# Editing a minibinder against ferrous iron transport protein A

A glutamate on an exposed strand of bacterial ferrous iron transport protein A meets a strand, a loop and a helix of an 83-residue minibinder. All structures and effects on binding described here are computed predictions, not measurements.

Target sequence: MTLDKAKRGQLIEILNIPDSSIRAQAIRLGICEGARLICAEKLPAGPIVLQNKMQEVAIGRRLAETIEVKAV

Starting binder: GEEITFEQIEEDGITTFISESDKAIVNFLTSSDRKDIAVSLRGKGKPSYKKALIEFIERAEKAESLEEIARDLLEVYEALVRQ

Here is the predicted structure of the unmutated complex.
Amino acid sequence: MTLDKAKRGQLIEILNIPDSSIRAQAIRLGICEGARLICAEKLPAGPIVLQNKMQEVAIGRRLAETIEVKAV
Amino acid sequence: GEEITFEQIEEDGITTFISESDKAIVNFLTSSDRKDIAVSLRGKGKPSYKKALIEFIERAEKAESLEEIARDLLEVYEALVRQ
Repeated sequence: MTLDKAKRGQLIEILNIPDSSIRAQAIRLGICEGARLICAEKLPAGPIVLQNKMQEVAIGRRLAETIEVKAV
Repeated sequence: GEEITFEQIEEDGITTFISESDKAIVNFLTSSDRKDIAVSLRGKGKPSYKKALIEFIERAEKAESLEEIARDLLEVYEALVRQ
């Protein structure tokens, strides 16, 4: 599924970030293949907030629609 | 007050702003059309900043320039380091 479909409170694992330029830079934000984060907040048609023990990451809706994830 | 600056990096059409202190690391990225954006905050023992990050992203999506985004990101960082 894509990240924009994740539910609040769900633990997800990042499978793919299709844009290679974004993928390369997203590593600095802790978003890479195999990363596991909880969907901490999700606004209708708005940003998605992911978190783990160390960080919080907010992702704009358009980008979230392209990121492939799975429920863990 | 404490001086806070961001490093700006341009790679393959992606603009990244980075700032680091002993309290936190903030990273922001955006595409050249500014329609794909993300921001992260790494802090040790910090309260949650979800609301501030959400508000920042919503403002960044409406920004007319990278300079406006950088000013908004600085506000988030200053709020972080003053806790």

Binder I37, V39 and L41 pair through their backbones with target G60, A58 and that glutamate, E56. The binder's sheet also covers target helix residues from S21 to L29, while its helix rests against target P47 and V49. The starting design is the first running best.

## Round 1: N to P at position 27

With proline at 27, the design ranks far lower. Binder N27 hydrogen-bonds to the target R28 backbone and lies against target R28 and L29. Proline cannot donate that bond and may distort the strand, but the variant cannot be placed reliably on the target.

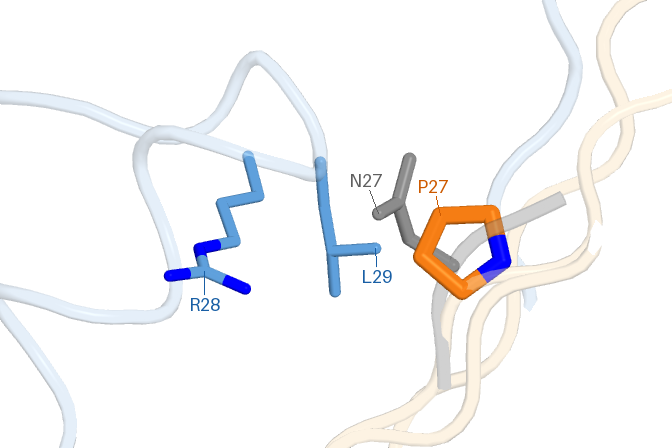
N to P at position 27 beside target R28 and L29, with the old side chain gray, the new one orange and target residues blue. Each close-up shows one of several predicted models, with close polar atoms joined by dashes; the text goes by what most predictions agree on, which may be fewer bonds.

## Round 2: T to Q at position 16, N to W at 27, V to M at 39

These three edits sharply decrease predicted affinity, and no dependable binding arrangement emerges. Originally, binder T16 grazes target Q25 and R28, and V39 pairs with target A58. Replacing N27's hydrogen-bonding amide with a bulky ring may contribute, but that edit is not isolated.

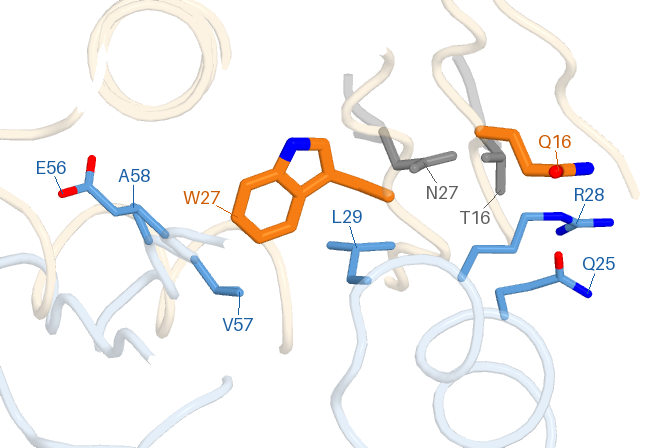
N to W at position 27 and T to Q at 16, overlaid on the earlier pose near target Q25, R28 and L29.

## Round 3: D to Y at position 36, R to P at 42, E to K at 58

This combination ranks lower. Binder Y36 trades a salt bridge to target R62 for packing against R62 and T66, P42 loses a hydrogen bond to target Q55, and K58 leaves target P47. Hydrogen bonds from binder positions 48 to 50 to target E56 also disappear, perhaps because proline shifts the following loop.

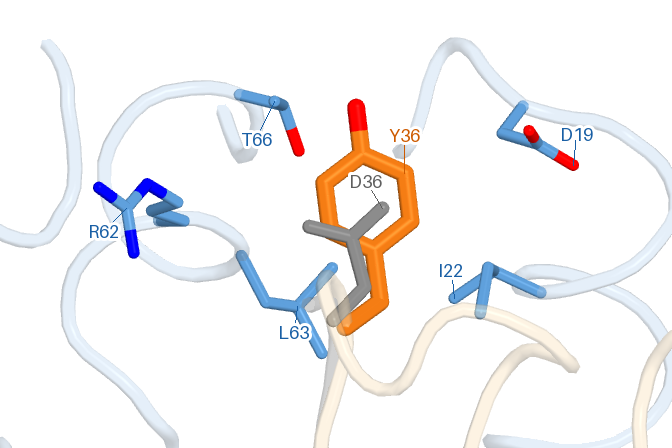
D to Y at position 36, with target I22, R62, L63 and T66.

## Round 4: D to H at position 36

Histidine at 36 increases predicted affinity, giving a new running best. It keeps contact with target I22 and L63 but gives up the salt bridge to R62. Binder K50 gains a salt bridge to target E56 and replaces binder I54 against target E41. A largely neutral ring may suit the nonpolar I22 and L63 better than a carboxylate does.

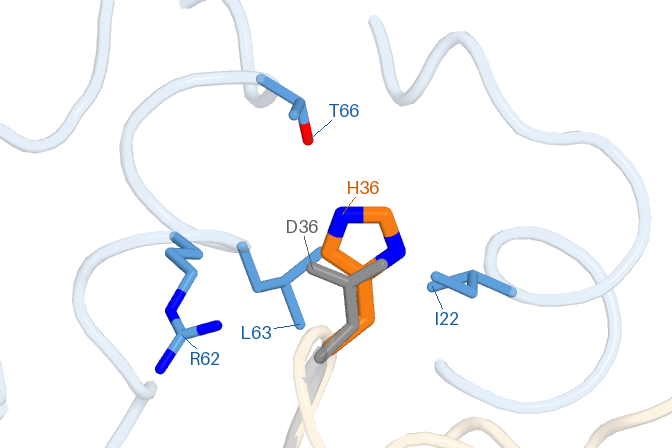
D to H at position 36, with target I22, R62, L63 and T66.

## Round 5: K to W at position 35

Tryptophan at 35 is predicted to be very harmful. Binder K35 rests against target R62 despite their shared positive charge. Tryptophan removes that repulsion, but its placement is too uncertain for contacts to explain the loss.

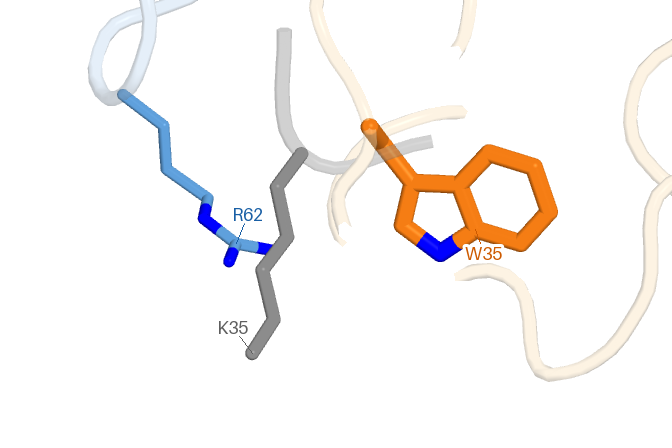
K to W at position 35, beside target R62.

## Round 6: V to M at position 39

Methionine at 39, now alone, comes out behind in the prediction. Backbone pairing with target A58 survives, but binder E11 and I14 shift toward target R28, and hydrogen bonds to target Q25 and S21 are lost. The longer side chain may alter how the sheet sits.

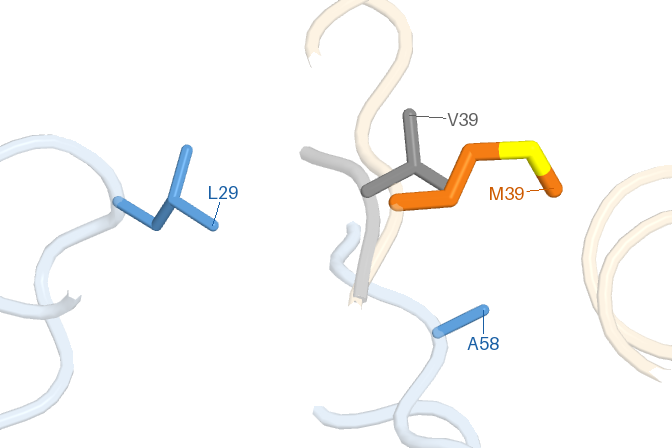
V to M at position 39, with target L29 and A58.

## Round 7: R to Q at position 42, Y to W at 49, K to L at 50

Together these edits rank lower. Binder Q42 keeps target Q55 but loses M54, while W49 retains the backbone bond to target E56. Binder L50 preserves most of lysine's packing without its polar bonds to target Q51 and E56. No single edit can be blamed.

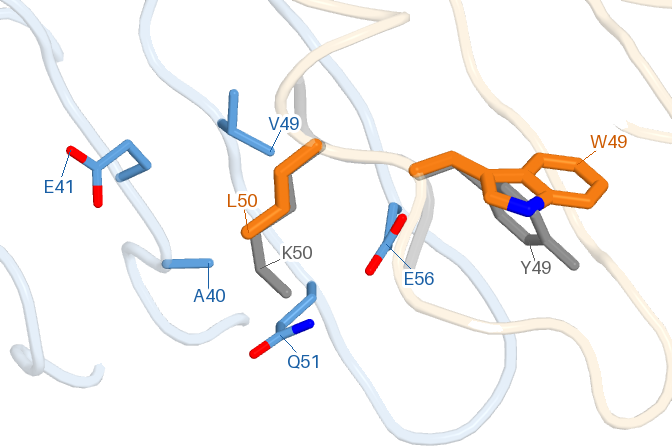
K to L at position 50 and Y to W at 49, with target V49, Q51 and E56.

## Round 8: E to F at position 11, L to I at 41, L to K at 53

Predicted affinity decreases steeply with this set. Binder F11 exchanges a hydrogen bond to target Q25 for packing, and I41 loses backbone pairing with target E56. Binder K53 gains a salt bridge to E56, apparently too little to offset the frayed pairing and the loss of binder N27's hydrogen bond.

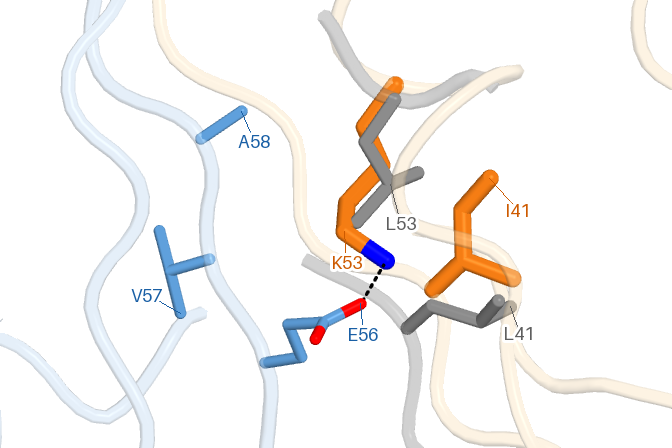
L to K at position 53 and L to I at 41, with target E56, V57 and A58.

## Round 9: N to V at position 27, I to Y at 54, E to D at 61

This trio is predicted to be harmful. Binder V27's side chain cannot hydrogen-bond to target R28, and Y54 reaches target E41 while leaving the nonpolar L43 and P47. Either loss could matter, whereas binder D61 gives up only marginal contact.

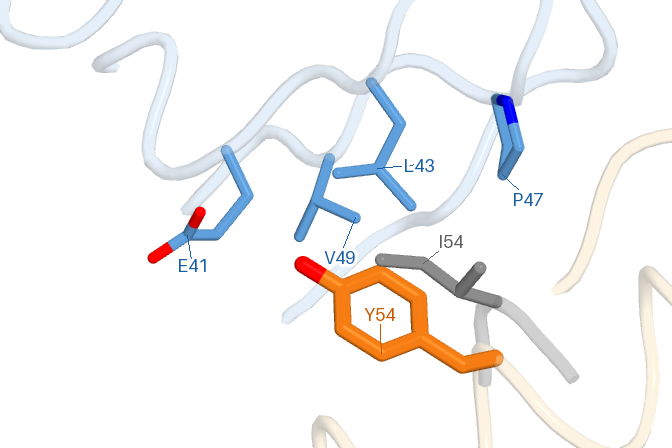
I to Y at position 54, with target E41, L43, P47 and V49.

## Round 10: E to I at position 61

Isoleucine at 61 is predicted to be harmless but is not kept. Binder E61 only brushes target G60 and R61, and isoleucine makes no lasting contact, so there may be little to lose.

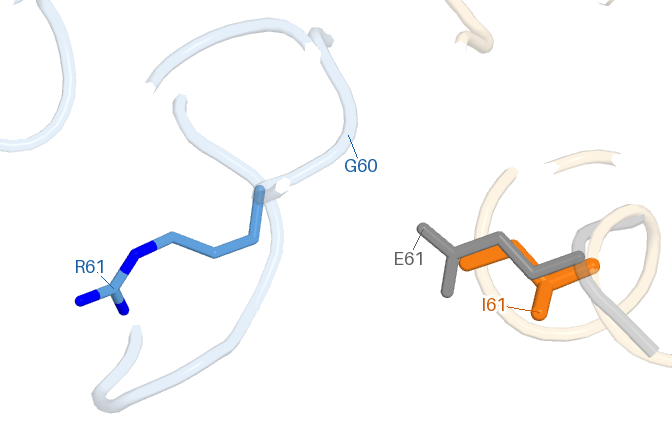
E to I at position 61, with target G60 and R61.

## Round 11: S to D at position 48

Aspartate at 48 ranks about level, leaving the running best unchanged. Serine makes only faint contact with target E56, and aspartate brings a like charge close to it. The loop may be exposed enough to tolerate this.

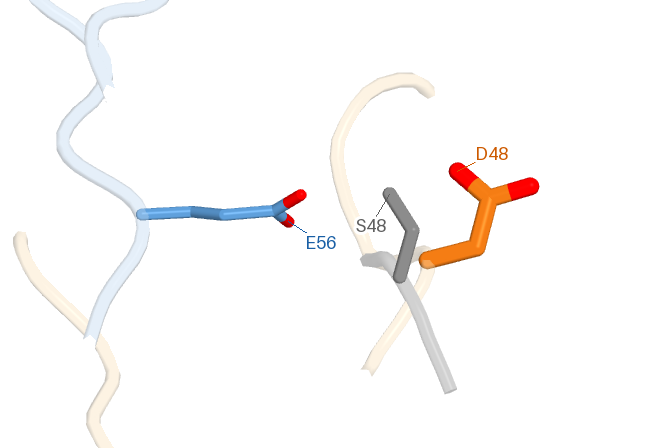
S to D at position 48, beside target E56.

## Round 12: E to N at position 61

Asparagine at 61 ranks lower. Like the tolerated isoleucine, it removes the charge and has no persistent target contact, so the contacts do not explain the difference.

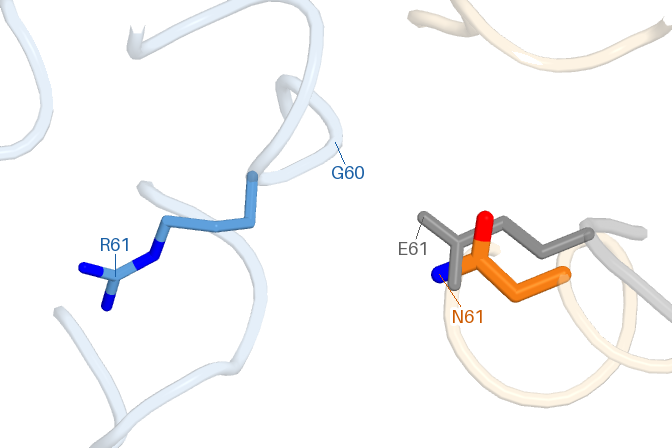
E to N at position 61, with target G60 and R61.

## Round 13: K to A at position 50

Alanine at 50 leaves predicted affinity about the same and is not adopted. Lysine's contacts with target A40, E41, Q51 and E56 vanish, leaving only V49, while binder T16 gains a hydrogen bond to target Q25. Lysine's network appears dispensable, perhaps because its bonds barely repay the cost of shedding water.

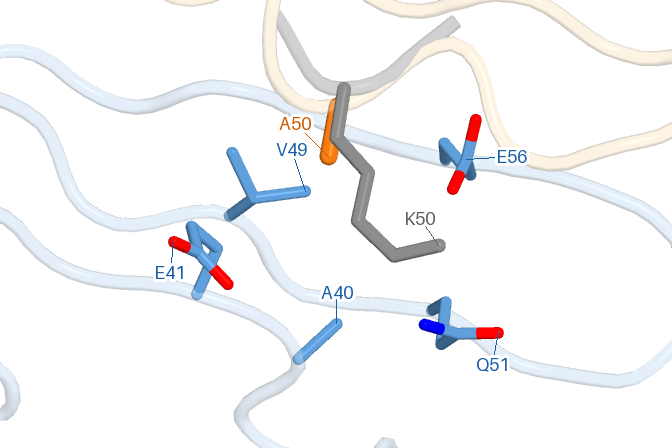
K to A at position 50, with target A40, E41, V49, Q51 and E56.

## Round 14: D to L at position 12, N to T at 27, I to P at 37

These edits come out far behind in the prediction. Binder L12 adds packing against target S21, but T27 loses the bond to target R28, and contacts with target I22 and A26 thin out. Binder P37 keeps a backbone bond to target G60, though proline may still strain the strand.

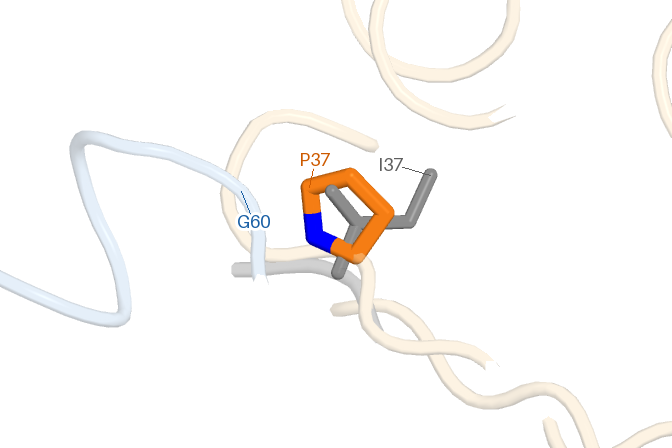
I to P at position 37, beside target G60.

## Round 15: D to R at position 12, I to T at 37, A to L at 38

Predicted affinity decreases with this combination. Binder R12 and T37 keep their backbone bonds, and L38 reaches beyond target I59 to L29, V57 and L63. However, binder N27 loses its hold on target R28, so the added bulk may displace neighboring contacts.

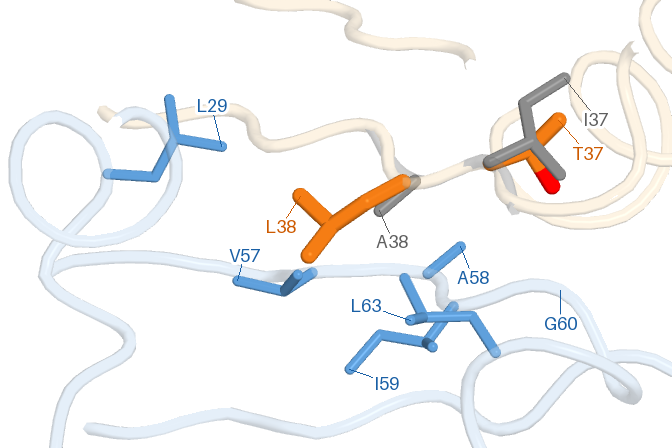
A to L at position 38 and I to T at 37, with target L29, V57, I59, G60 and L63.

## Round 16: R to K at position 42

Lysine at 42 is predicted to be harmless and is not carried forward. It lies against target M54 and Q55 as arginine does, consistent with their similar long, positive side chains.

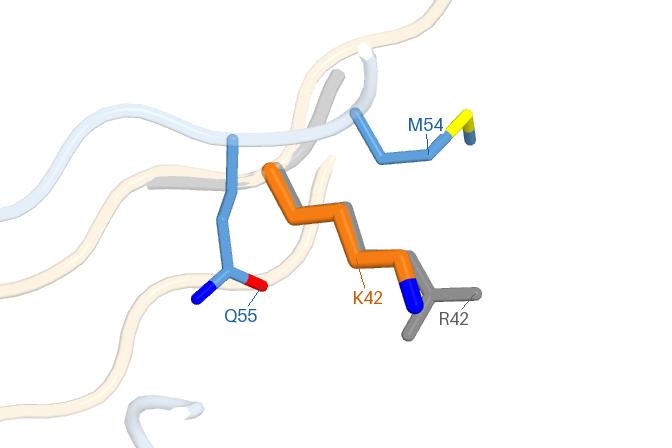
R to K at position 42, with target M54 and Q55.

## Round 17: L to M at position 29, G to R at 43, K to A at 50

This set ranks higher and becomes the running best. Binder M29 keeps leucine's contacts with target Q25, A26 and L29 and adds I22, which binder I14 releases. Binder R43, like glycine, only skims target M54, and A50 retains just target V49. Binder T16 gains a hydrogen bond to target Q25, while D12 loses its bond to target S21. Since alanine alone is neutral, flexible methionine fitting the target helix is a plausible cause, although R43 or the combination may contribute.

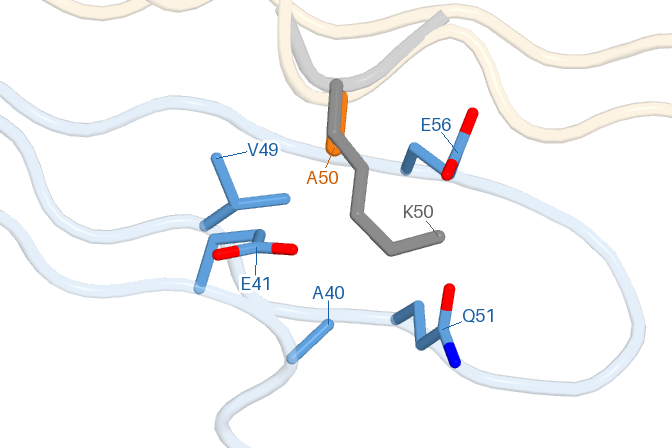
K to A at position 50, with target A40, E41, V49, Q51 and E56.

## What the target wants from a binder

The overall best is the round 17 design, which ranks above the start. It carries L to M at position 29, D to H at 36, G to R at 43 and K to A at 50.

Final binder: GEEITFEQIEEDGITTFISESDKAIVNFMTSSDRKHIAVSLRRKGKPSYAKALIEFIERAEKAESLEEIARDLLEVYEALVRQ

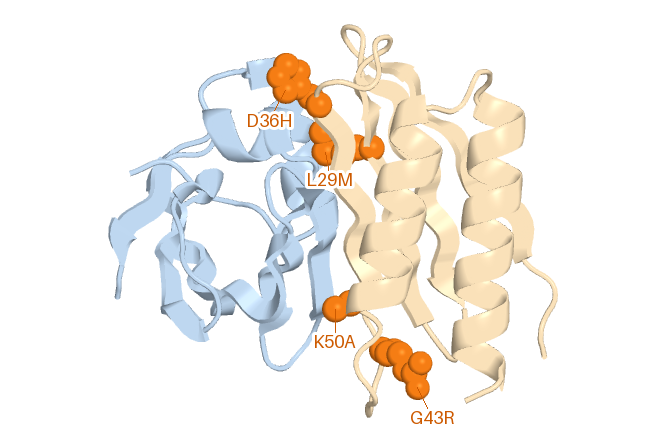
The final complex, with the target pale blue, the binder pale orange and side chains that differ from the start as orange spheres.

The predictions favor an intact strand pairing between binder positions 37, 39 and 41 and target G60, A58 and E56, with valine at 39 and probably a small residue at 38. Against the target helices, they favor a hydrogen-bonding asparagine at binder position 27, histidine over aspartate at 36, and a nonpolar side chain such as methionine at 29. Binder I54 and I57 provide nonpolar cover around target P47.

Salt bridges appear less important, since those at binder positions 36 and 50 can go without predicted cost. The predictions disfavor proline at 27, tryptophan at 35, methionine at 39 and asparagine at 61. They also disfavor combinations that put proline in the pairing strand or add contacts at the expense of backbone hydrogen bonds.